# Mutations at a nanobody's interface with an Aeropyrum Alba-like protein

The nanobody covers a largely helical surface of the DNA/RNA-binding protein Alba-like domain-containing protein from Aeropyrum. Acidic and hydrophobic side chains lie together on this surface, beside an N-terminal loop bearing positive charges.

Target sequence: MPQRGFIRVKDGVNPEDLAITLVVECKERGRVRLRAVGSEVCTLFESLRIAQETLGRQLKIQILDIKPNFSGPTRETEIVVEASLDE

Starting nanobody: EVQLVESGGGLVQAGGSLRLSCAASGSTIENAYLRWYRQAPGKQRELVASINSLDTTDYVDSVKGRFTISRDNAENTLYLQMNSLKPEDTAVYYCWDIRLRGRLTEYWGQGTQVTVSS

Predicted structure:
């Protein structure tokens, strides 16, 4: 599978469903990069926990960027996260 | 129990179009990680297209621009729209689903034959 850019976490996604995507992407591509805003951030990290439990191993988790939104209508912070299987 | 039933295969001339359907039961396909695979006689099963829980789609290079994967949550059905078909697309096409049911579990459909004549 070709390398993938950032995947946007959708509002309302079930953490178990997102965890499946994290597991499959990590197993097949070595890593996955995700973008989350506001309440999606909680969902993203719950999904990472479930993905680690499912894999039976730790994922390397890096926060690549944090973008506060002081000028937008919602004023929600965006984060960009990479999860990978590499040591 | 998740069950997947493919339909829509058949014989078509090169340059033609087909739409494959994969009807799911036993679970909703909304936000599911779904794929189409194909297997030509004497060859290994290969990935054709995928749609993940975030609706991100991917395609093998040989079908990019010709095939489109999509899902209809109301009908609980996965689709593969195949345009500009070539004889090389001749294969049995399978839908694939993966769930977390205590552990990762893969589900496969029975397959539907697509034959593209020159």

All structures and outcomes here are computed, and none has been checked by experiment.

Initially, the binder's CDR1 lies along the target helix from Asp17 to Glu28, CDR2 spans that helix and the loop, and CDR3 covers target Ile20, Val24 and Thr54. Each mutant is made from, and compared with, the best design so far.

## T56S and D58Y

The T56S/D58Y mutant ranks worse. Binder Ser56 loses threonine's contact with target Arg4, and Tyr58 only grazes target Met1, whereas Asp58 paired with target Arg4 and Arg29. Binder Asp55 also parts from target Lys10, so lost charge pairing is a likely cause.

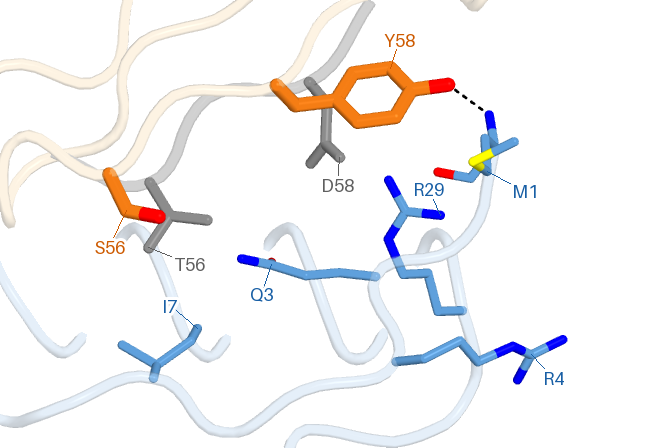
D58Y and T56S, with old side chains in gray, new ones in orange, and target residues including Met1, Arg4 and Arg29 in blue. Throughout, dashed lines are the polar contacts of just the one model drawn; the text goes by what most predictions agree on, which may be fewer bonds.

## S53K and L100Y

With S53K and L100Y, the modelled interaction gets much weaker. Binder Ser53 hydrogen-bonds to target Thr21 and the Asp17 backbone, while Leu100 rests on target Ile20 and Thr54. Larger residues may not fit, but the mutant cannot be placed reliably.

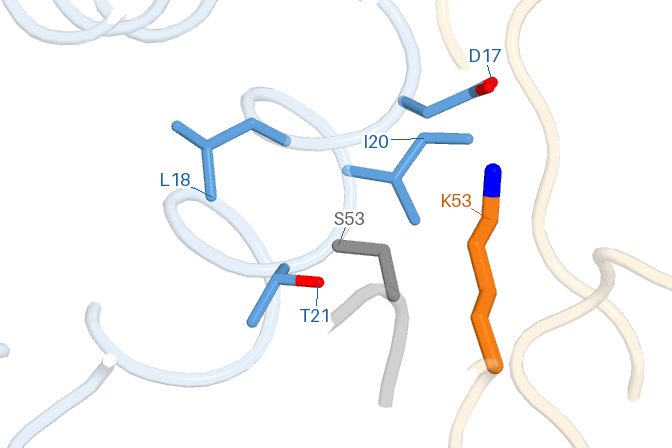
S53K beside target Asp17, Leu18, Ile20 and Thr21.

## R35N, N52S and L100Y

Combining R35N, N52S and L100Y ranks far worse. Neutral asparagine cannot reproduce binder Arg35's salt bridge to target Glu28, and the other mutations alter residues touching target Thr21, Ile20 and Thr54. No dependable pose emerges to separate their effects.

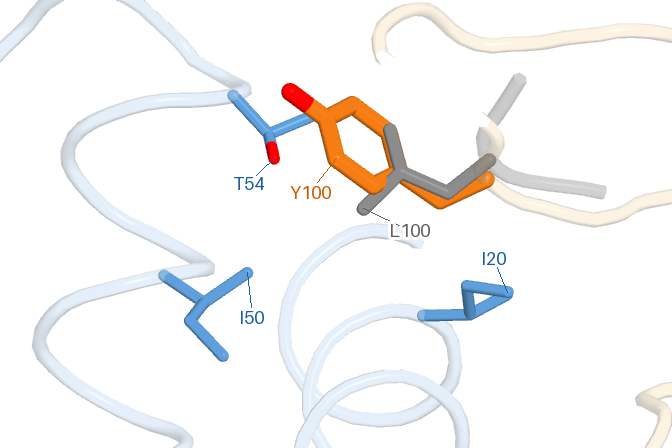
L100Y, laid onto the earlier design's pose, with target Ile20, Ile50 and Thr54.

## Y33N, T57S and D58Y

Y33N, T57S and D58Y greatly weaken the modelled interaction. Binder Tyr33 covers target Thr21 and Val24 and hydrogen-bonds to Glu25, while binder Thr57 is peripheral. Losing both that ring and Asp58's charge may be responsible, although the new geometry is uncertain.

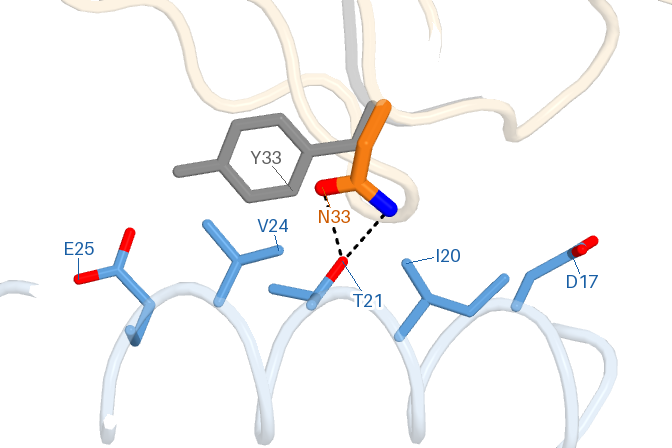
Y33N with target Thr21, Val24 and Glu25.

## E30K and N52E

The ranking is essentially unchanged by E30K and N52E. Binder Glu52 keeps asparagine's contact with target Thr21, adds a hydrogen bond to it and reaches Ile7. Binder residue 30 only brushes target Asp17 either way. The added contacts bring no evident benefit, and the starting design stays.

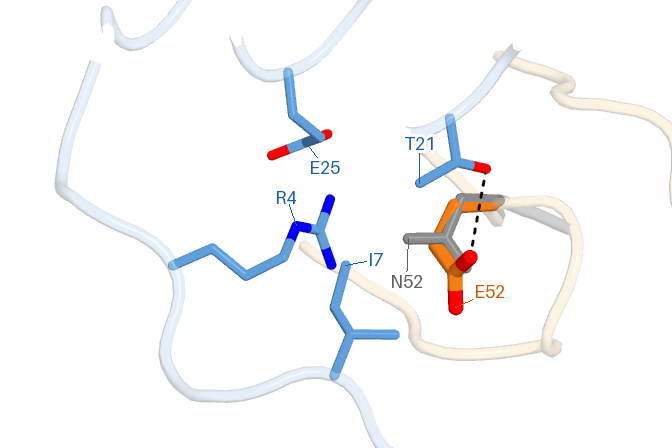
N52E among target Arg4, Ile7, Thr21 and Glu25.

## E30I and D58S

The E30I/D58S mutant ranks far worse. Its placement is unreliable, but since binder Glu30 hardly meets the target, the likelier cause is removal of the Asp58 carboxylate that pairs with target Arg4 and Arg29.

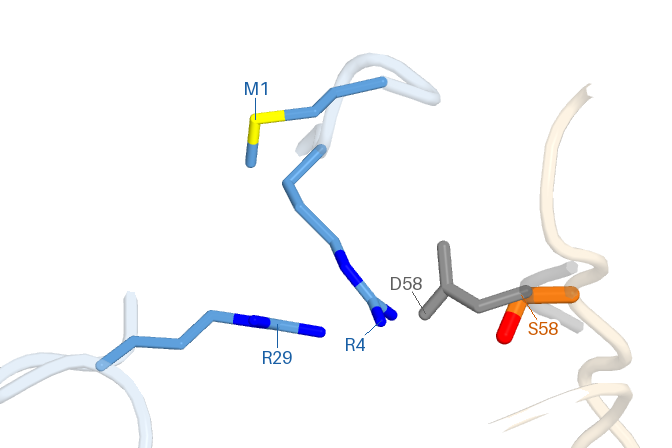
D58S near target Met1, Arg4 and Arg29.

## S53R and L54F

S53R with L54F makes the modelled interaction far weaker. Binder Ser53 sits close against the helix, and Leu54 nestles among target Ile7, Val13 and Leu18. Enlarging both could crowd the site, though there is no trustworthy pose to confirm this.

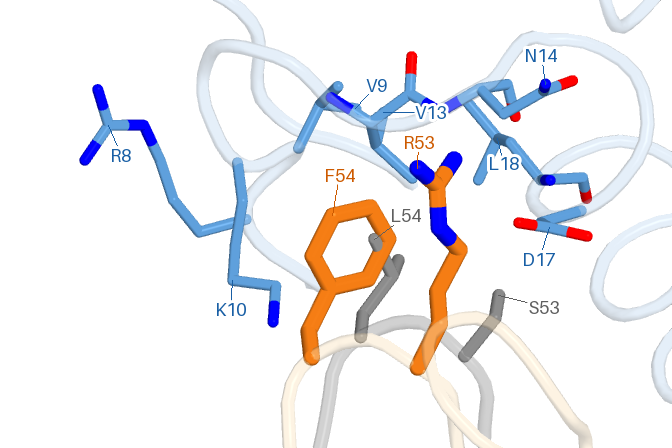
S53R and L54F, laid onto the earlier design's pose, with target Val13, Asp17 and Leu18.

## A32K and N52E

The A32K/N52E mutant ranks better. Binder Ala32 has no stable contact, whereas Lys32 forms a salt bridge with target Asp17. Binder Glu52 again engages target Ile7 and Thr21, Leu54 gains contact with target Lys10, and Asp58 loses its bridge to target Arg4. Because N52E made little difference alongside E30K, the new charge pair is a plausible explanation, though it is not tested alone. Both mutations are carried forward.

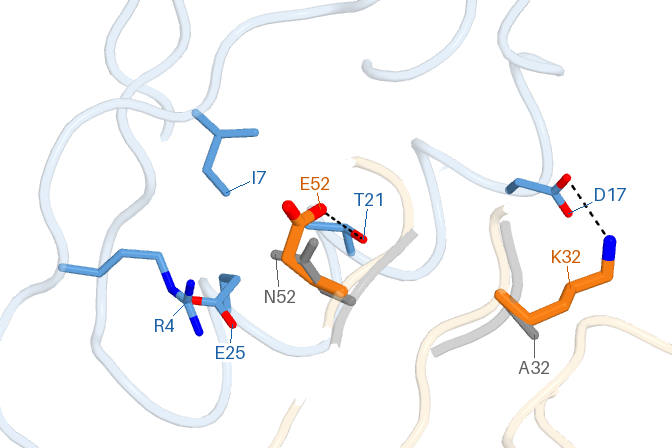
N52E and A32K with target Ile7, Asp17 and Thr21.

## E52S and L54G

After E52S and L54G, the design ranks far worse. Glycine gives up binder Leu54's packing against target Ile7, Val9, Lys10, Val13 and Leu18, and Ser52 no longer hydrogen-bonds to target Thr21. A new bond from binder Thr56 to the target's Arg8 backbone apparently cannot offset the vacated hydrophobic patch.

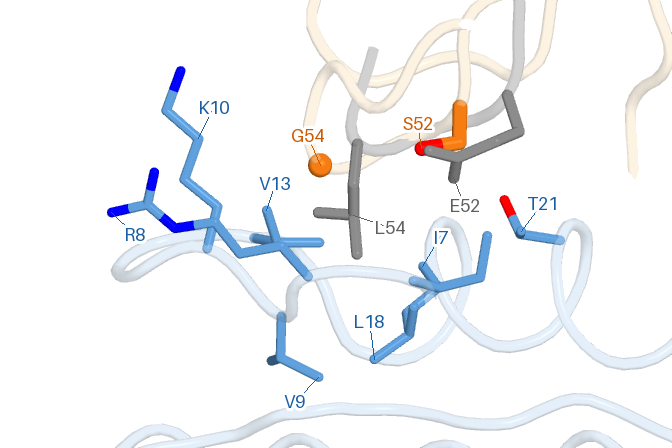
L54G and E52S facing target Ile7, Val13, Leu18 and Thr21.

## E30K, S53A and T57V

The modelled interaction gets stronger with E30K, S53A and T57V. Binder Ala53 loses serine's side-chain hydrogen bond to target Thr21 but keeps the backbone bond and the packing against Asp17. Binder Lys30 still only skims target Asp17, and Val57 makes no lasting contact. These contacts do not explain the gain, although a positive charge may suit the acidic surroundings. All three mutations are kept.

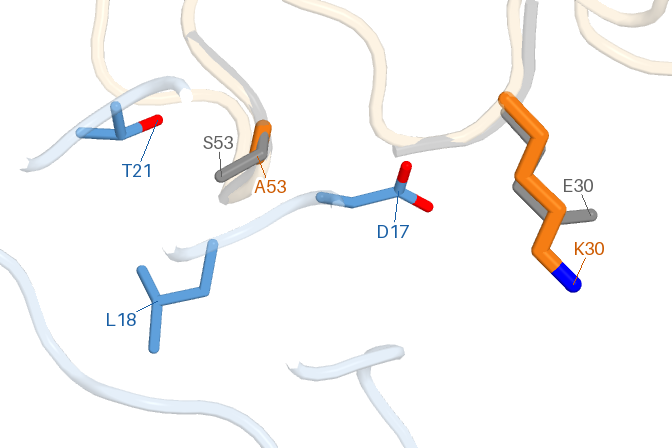
S53A and E30K beside target Asp17, Leu18 and Thr21.

## N31R, A53Y and D55Y

Together, N31R, A53Y and D55Y rank far worse. Binder residue 31 leaves target Val13 and Asp17, and residue 55 loses its salt bridge to target Lys10. Binder Tyr53 bonds to the target's Asn14 backbone while Glu52 loses packing on target Ile7 and Thr21, suggesting that the ring displaces CDR2.

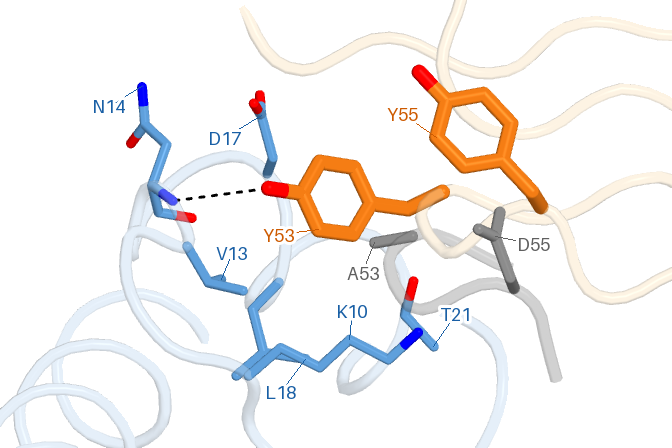
A53Y and D55Y with target Lys10, Asn14, Asp17 and Thr21.

## N31D, E52D and L54F

A much weaker modelled interaction follows N31D, E52D and L54F. Binder Asp31 puts a negative charge beside target Asp17, probably repelling it. The shorter Asp52 turns from target Ile7 and Thr21 to Arg4, and binder Ala53 loses its backbone bond to target Thr21. Binder Phe54 retains leucine's contacts.

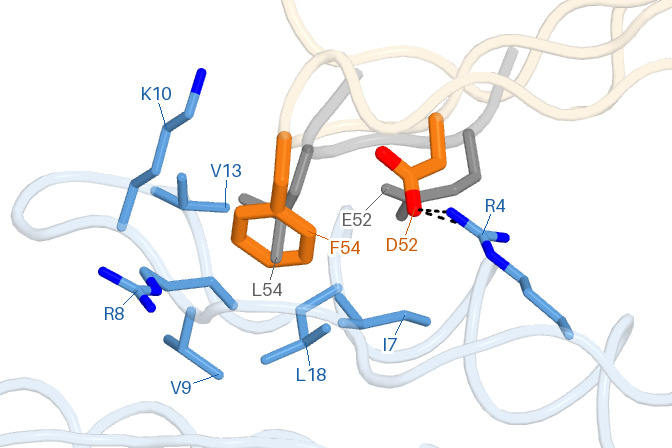
L54F and E52D among target Arg4, Ile7, Val13 and Leu18.

## T56S and L104V

T56S paired with L104V ranks better. Binder residue 56 exchanges packing on target Ile7 for backbone and side-chain hydrogen bonds to Arg4, while Val104 largely withdraws from target Thr54. Binder Tyr33 also bonds to target Arg4, and Leu100 reaches target Glu16. The network around this arginine may explain the gain, but neither mutation is isolated. Both join the best design so far.

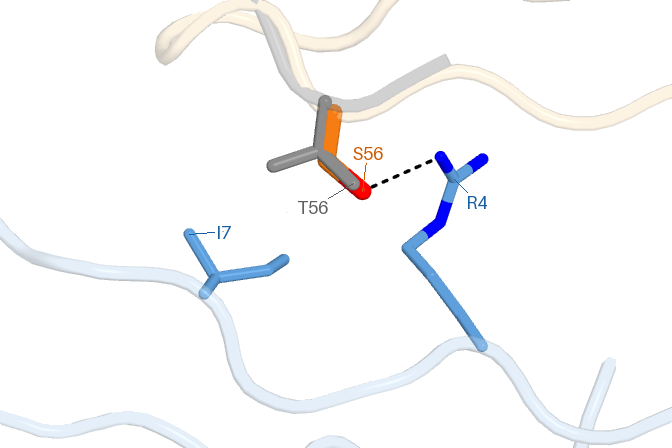
T56S next to target Arg4 and Ile7.

## L54Y and S56N

L54Y and S56N sharply weaken the modelled interaction. Binder Tyr54 keeps target Lys10 and Val13 but loses Ile7, Val9 and Leu18, perhaps because its hydroxyl suits this patch poorly. Binder residues 56 and 33 both lose their hydrogen bonds to target Arg4. Binder Glu52 pairs with that arginine but approaches the like-charged target Glu25.

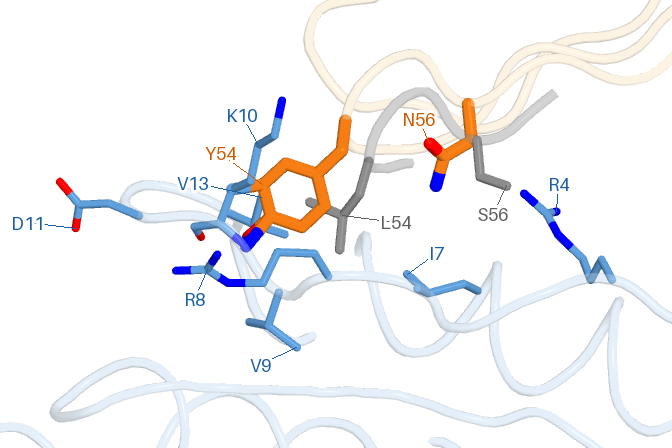
L54Y and S56N with target Arg4, Ile7, Lys10 and Val13.

## R35Q, S50Q and R99F

The mutant carrying R35Q, S50Q and R99F ranks far worse. It removes binder Arg35's charge opposite target Glu28 and enlarges Ser50, a hydrogen-bond partner of target Arg4. Binder Arg99 scarcely meets target Ile20. Without a credible pose, the cause remains unresolved.

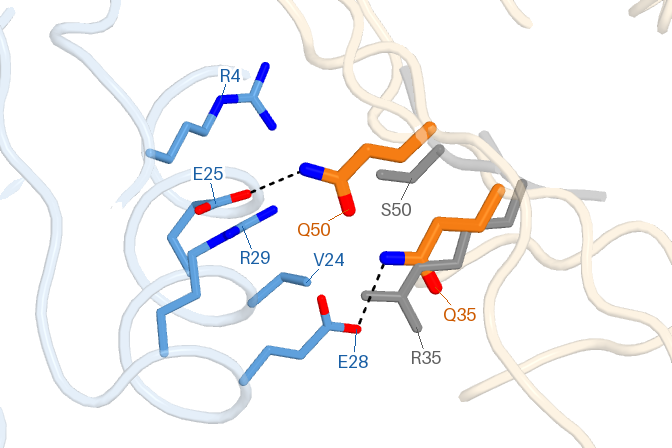
S50Q and R35Q near target Arg4, Glu25, Glu28 and Arg29.

## Y33F and S50Y

With Y33F and S50Y, the modelled interaction becomes far weaker. Binder Phe33 preserves the ring's packing but lacks the hydroxyl that bonds to target Arg4 and Glu25. Binder Tyr50 bonds to both and to target Arg29, yet Glu52, Leu54 and Ser56 each lose a contact, suggesting that its bulk disturbs CDR2.

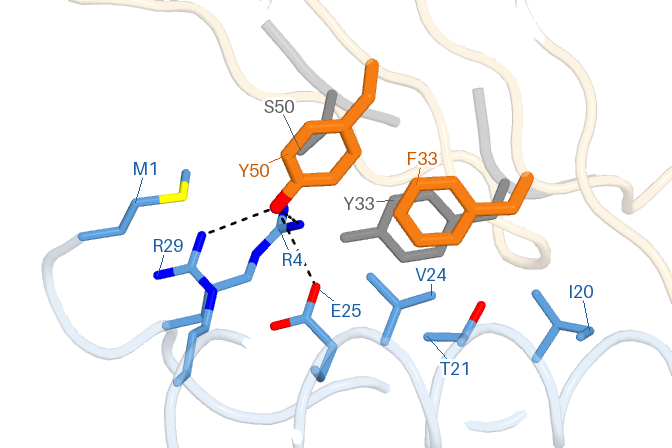
Y33F and S50Y with target Arg4, Val24, Glu25 and Arg29.

## Y33F and E52V

The Y33F/E52V mutant ranks worse. Binder residue 33 again loses its bonds to target Arg4 and Glu25, and Val52 touches target Thr21 without hydrogen-bonding. Binder Ser50 also releases target Arg4. New packing elsewhere, including binder Ile98 on target Ile20, seems insufficient to replace these polar contacts.

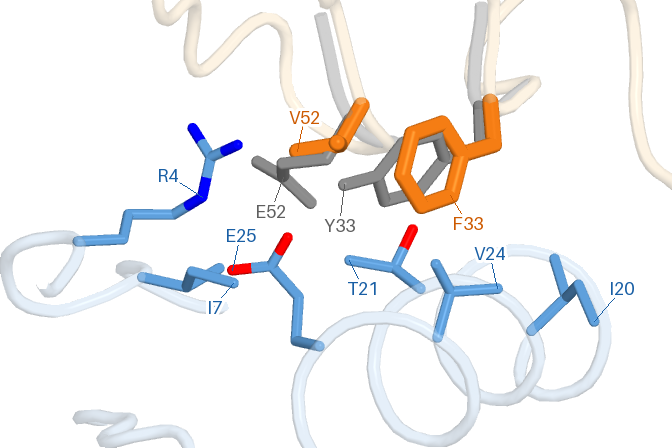
Y33F and E52V beside target Arg4, Thr21, Val24 and Glu25.

## The final design and the target's preferences

The best design overall carries E30K, A32K, N52E, S53A, T56S, T57V and L104V. It ranks far better than the start, and its interface is predicted with confidence.

Final nanobody: EVQLVESGGGLVQAGGSLRLSCAASGSTIKNKYLRWYRQAPGKQRELVASIEALDSVDYVDSVKGRFTISRDNAENTLYLQMNSLKPEDTAVYYCWDIRLRGRVTEYWGQGTQVTVSS

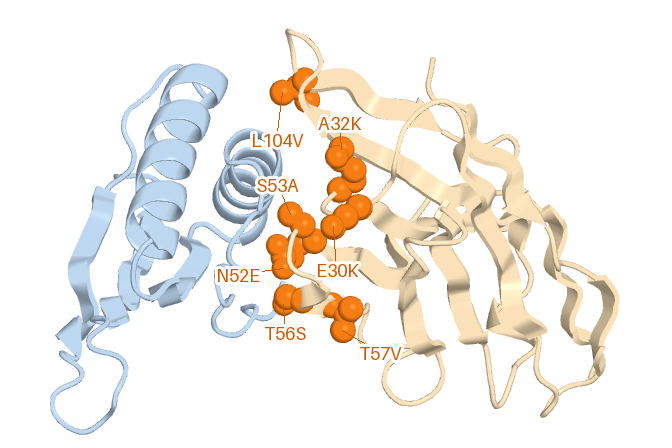
The final complex, with the target in pale blue, the binder in pale orange and side chains that differ from the start as orange spheres.

Because every mutant combines mutations, preferences at single positions are inferences. The predictions favor complementary charges along the helix: binder Lys32 against target Asp17, Arg35 against target Glu28, and Asp58 against target Arg29. They favor aliphatic side chains on the hydrophobic patches, with binder Leu54 between loop and helix, and Ile98 and Leu100 over target Val24 and Ile20.

At the center, the preferred binder has a small residue at 53 and a glutamate at 52, both hydrogen-bonded to target Thr21, the former through its backbone. Hydroxyl-bearing binder residues Tyr33, Ser50 and Ser56 surround target Arg4.

The predictions argue against bulk at binder positions 50 and 53, glycine or tyrosine at 54, an acid at 31, removal of the Tyr33 hydroxyl, and loss of charge at 35, 55 or 58.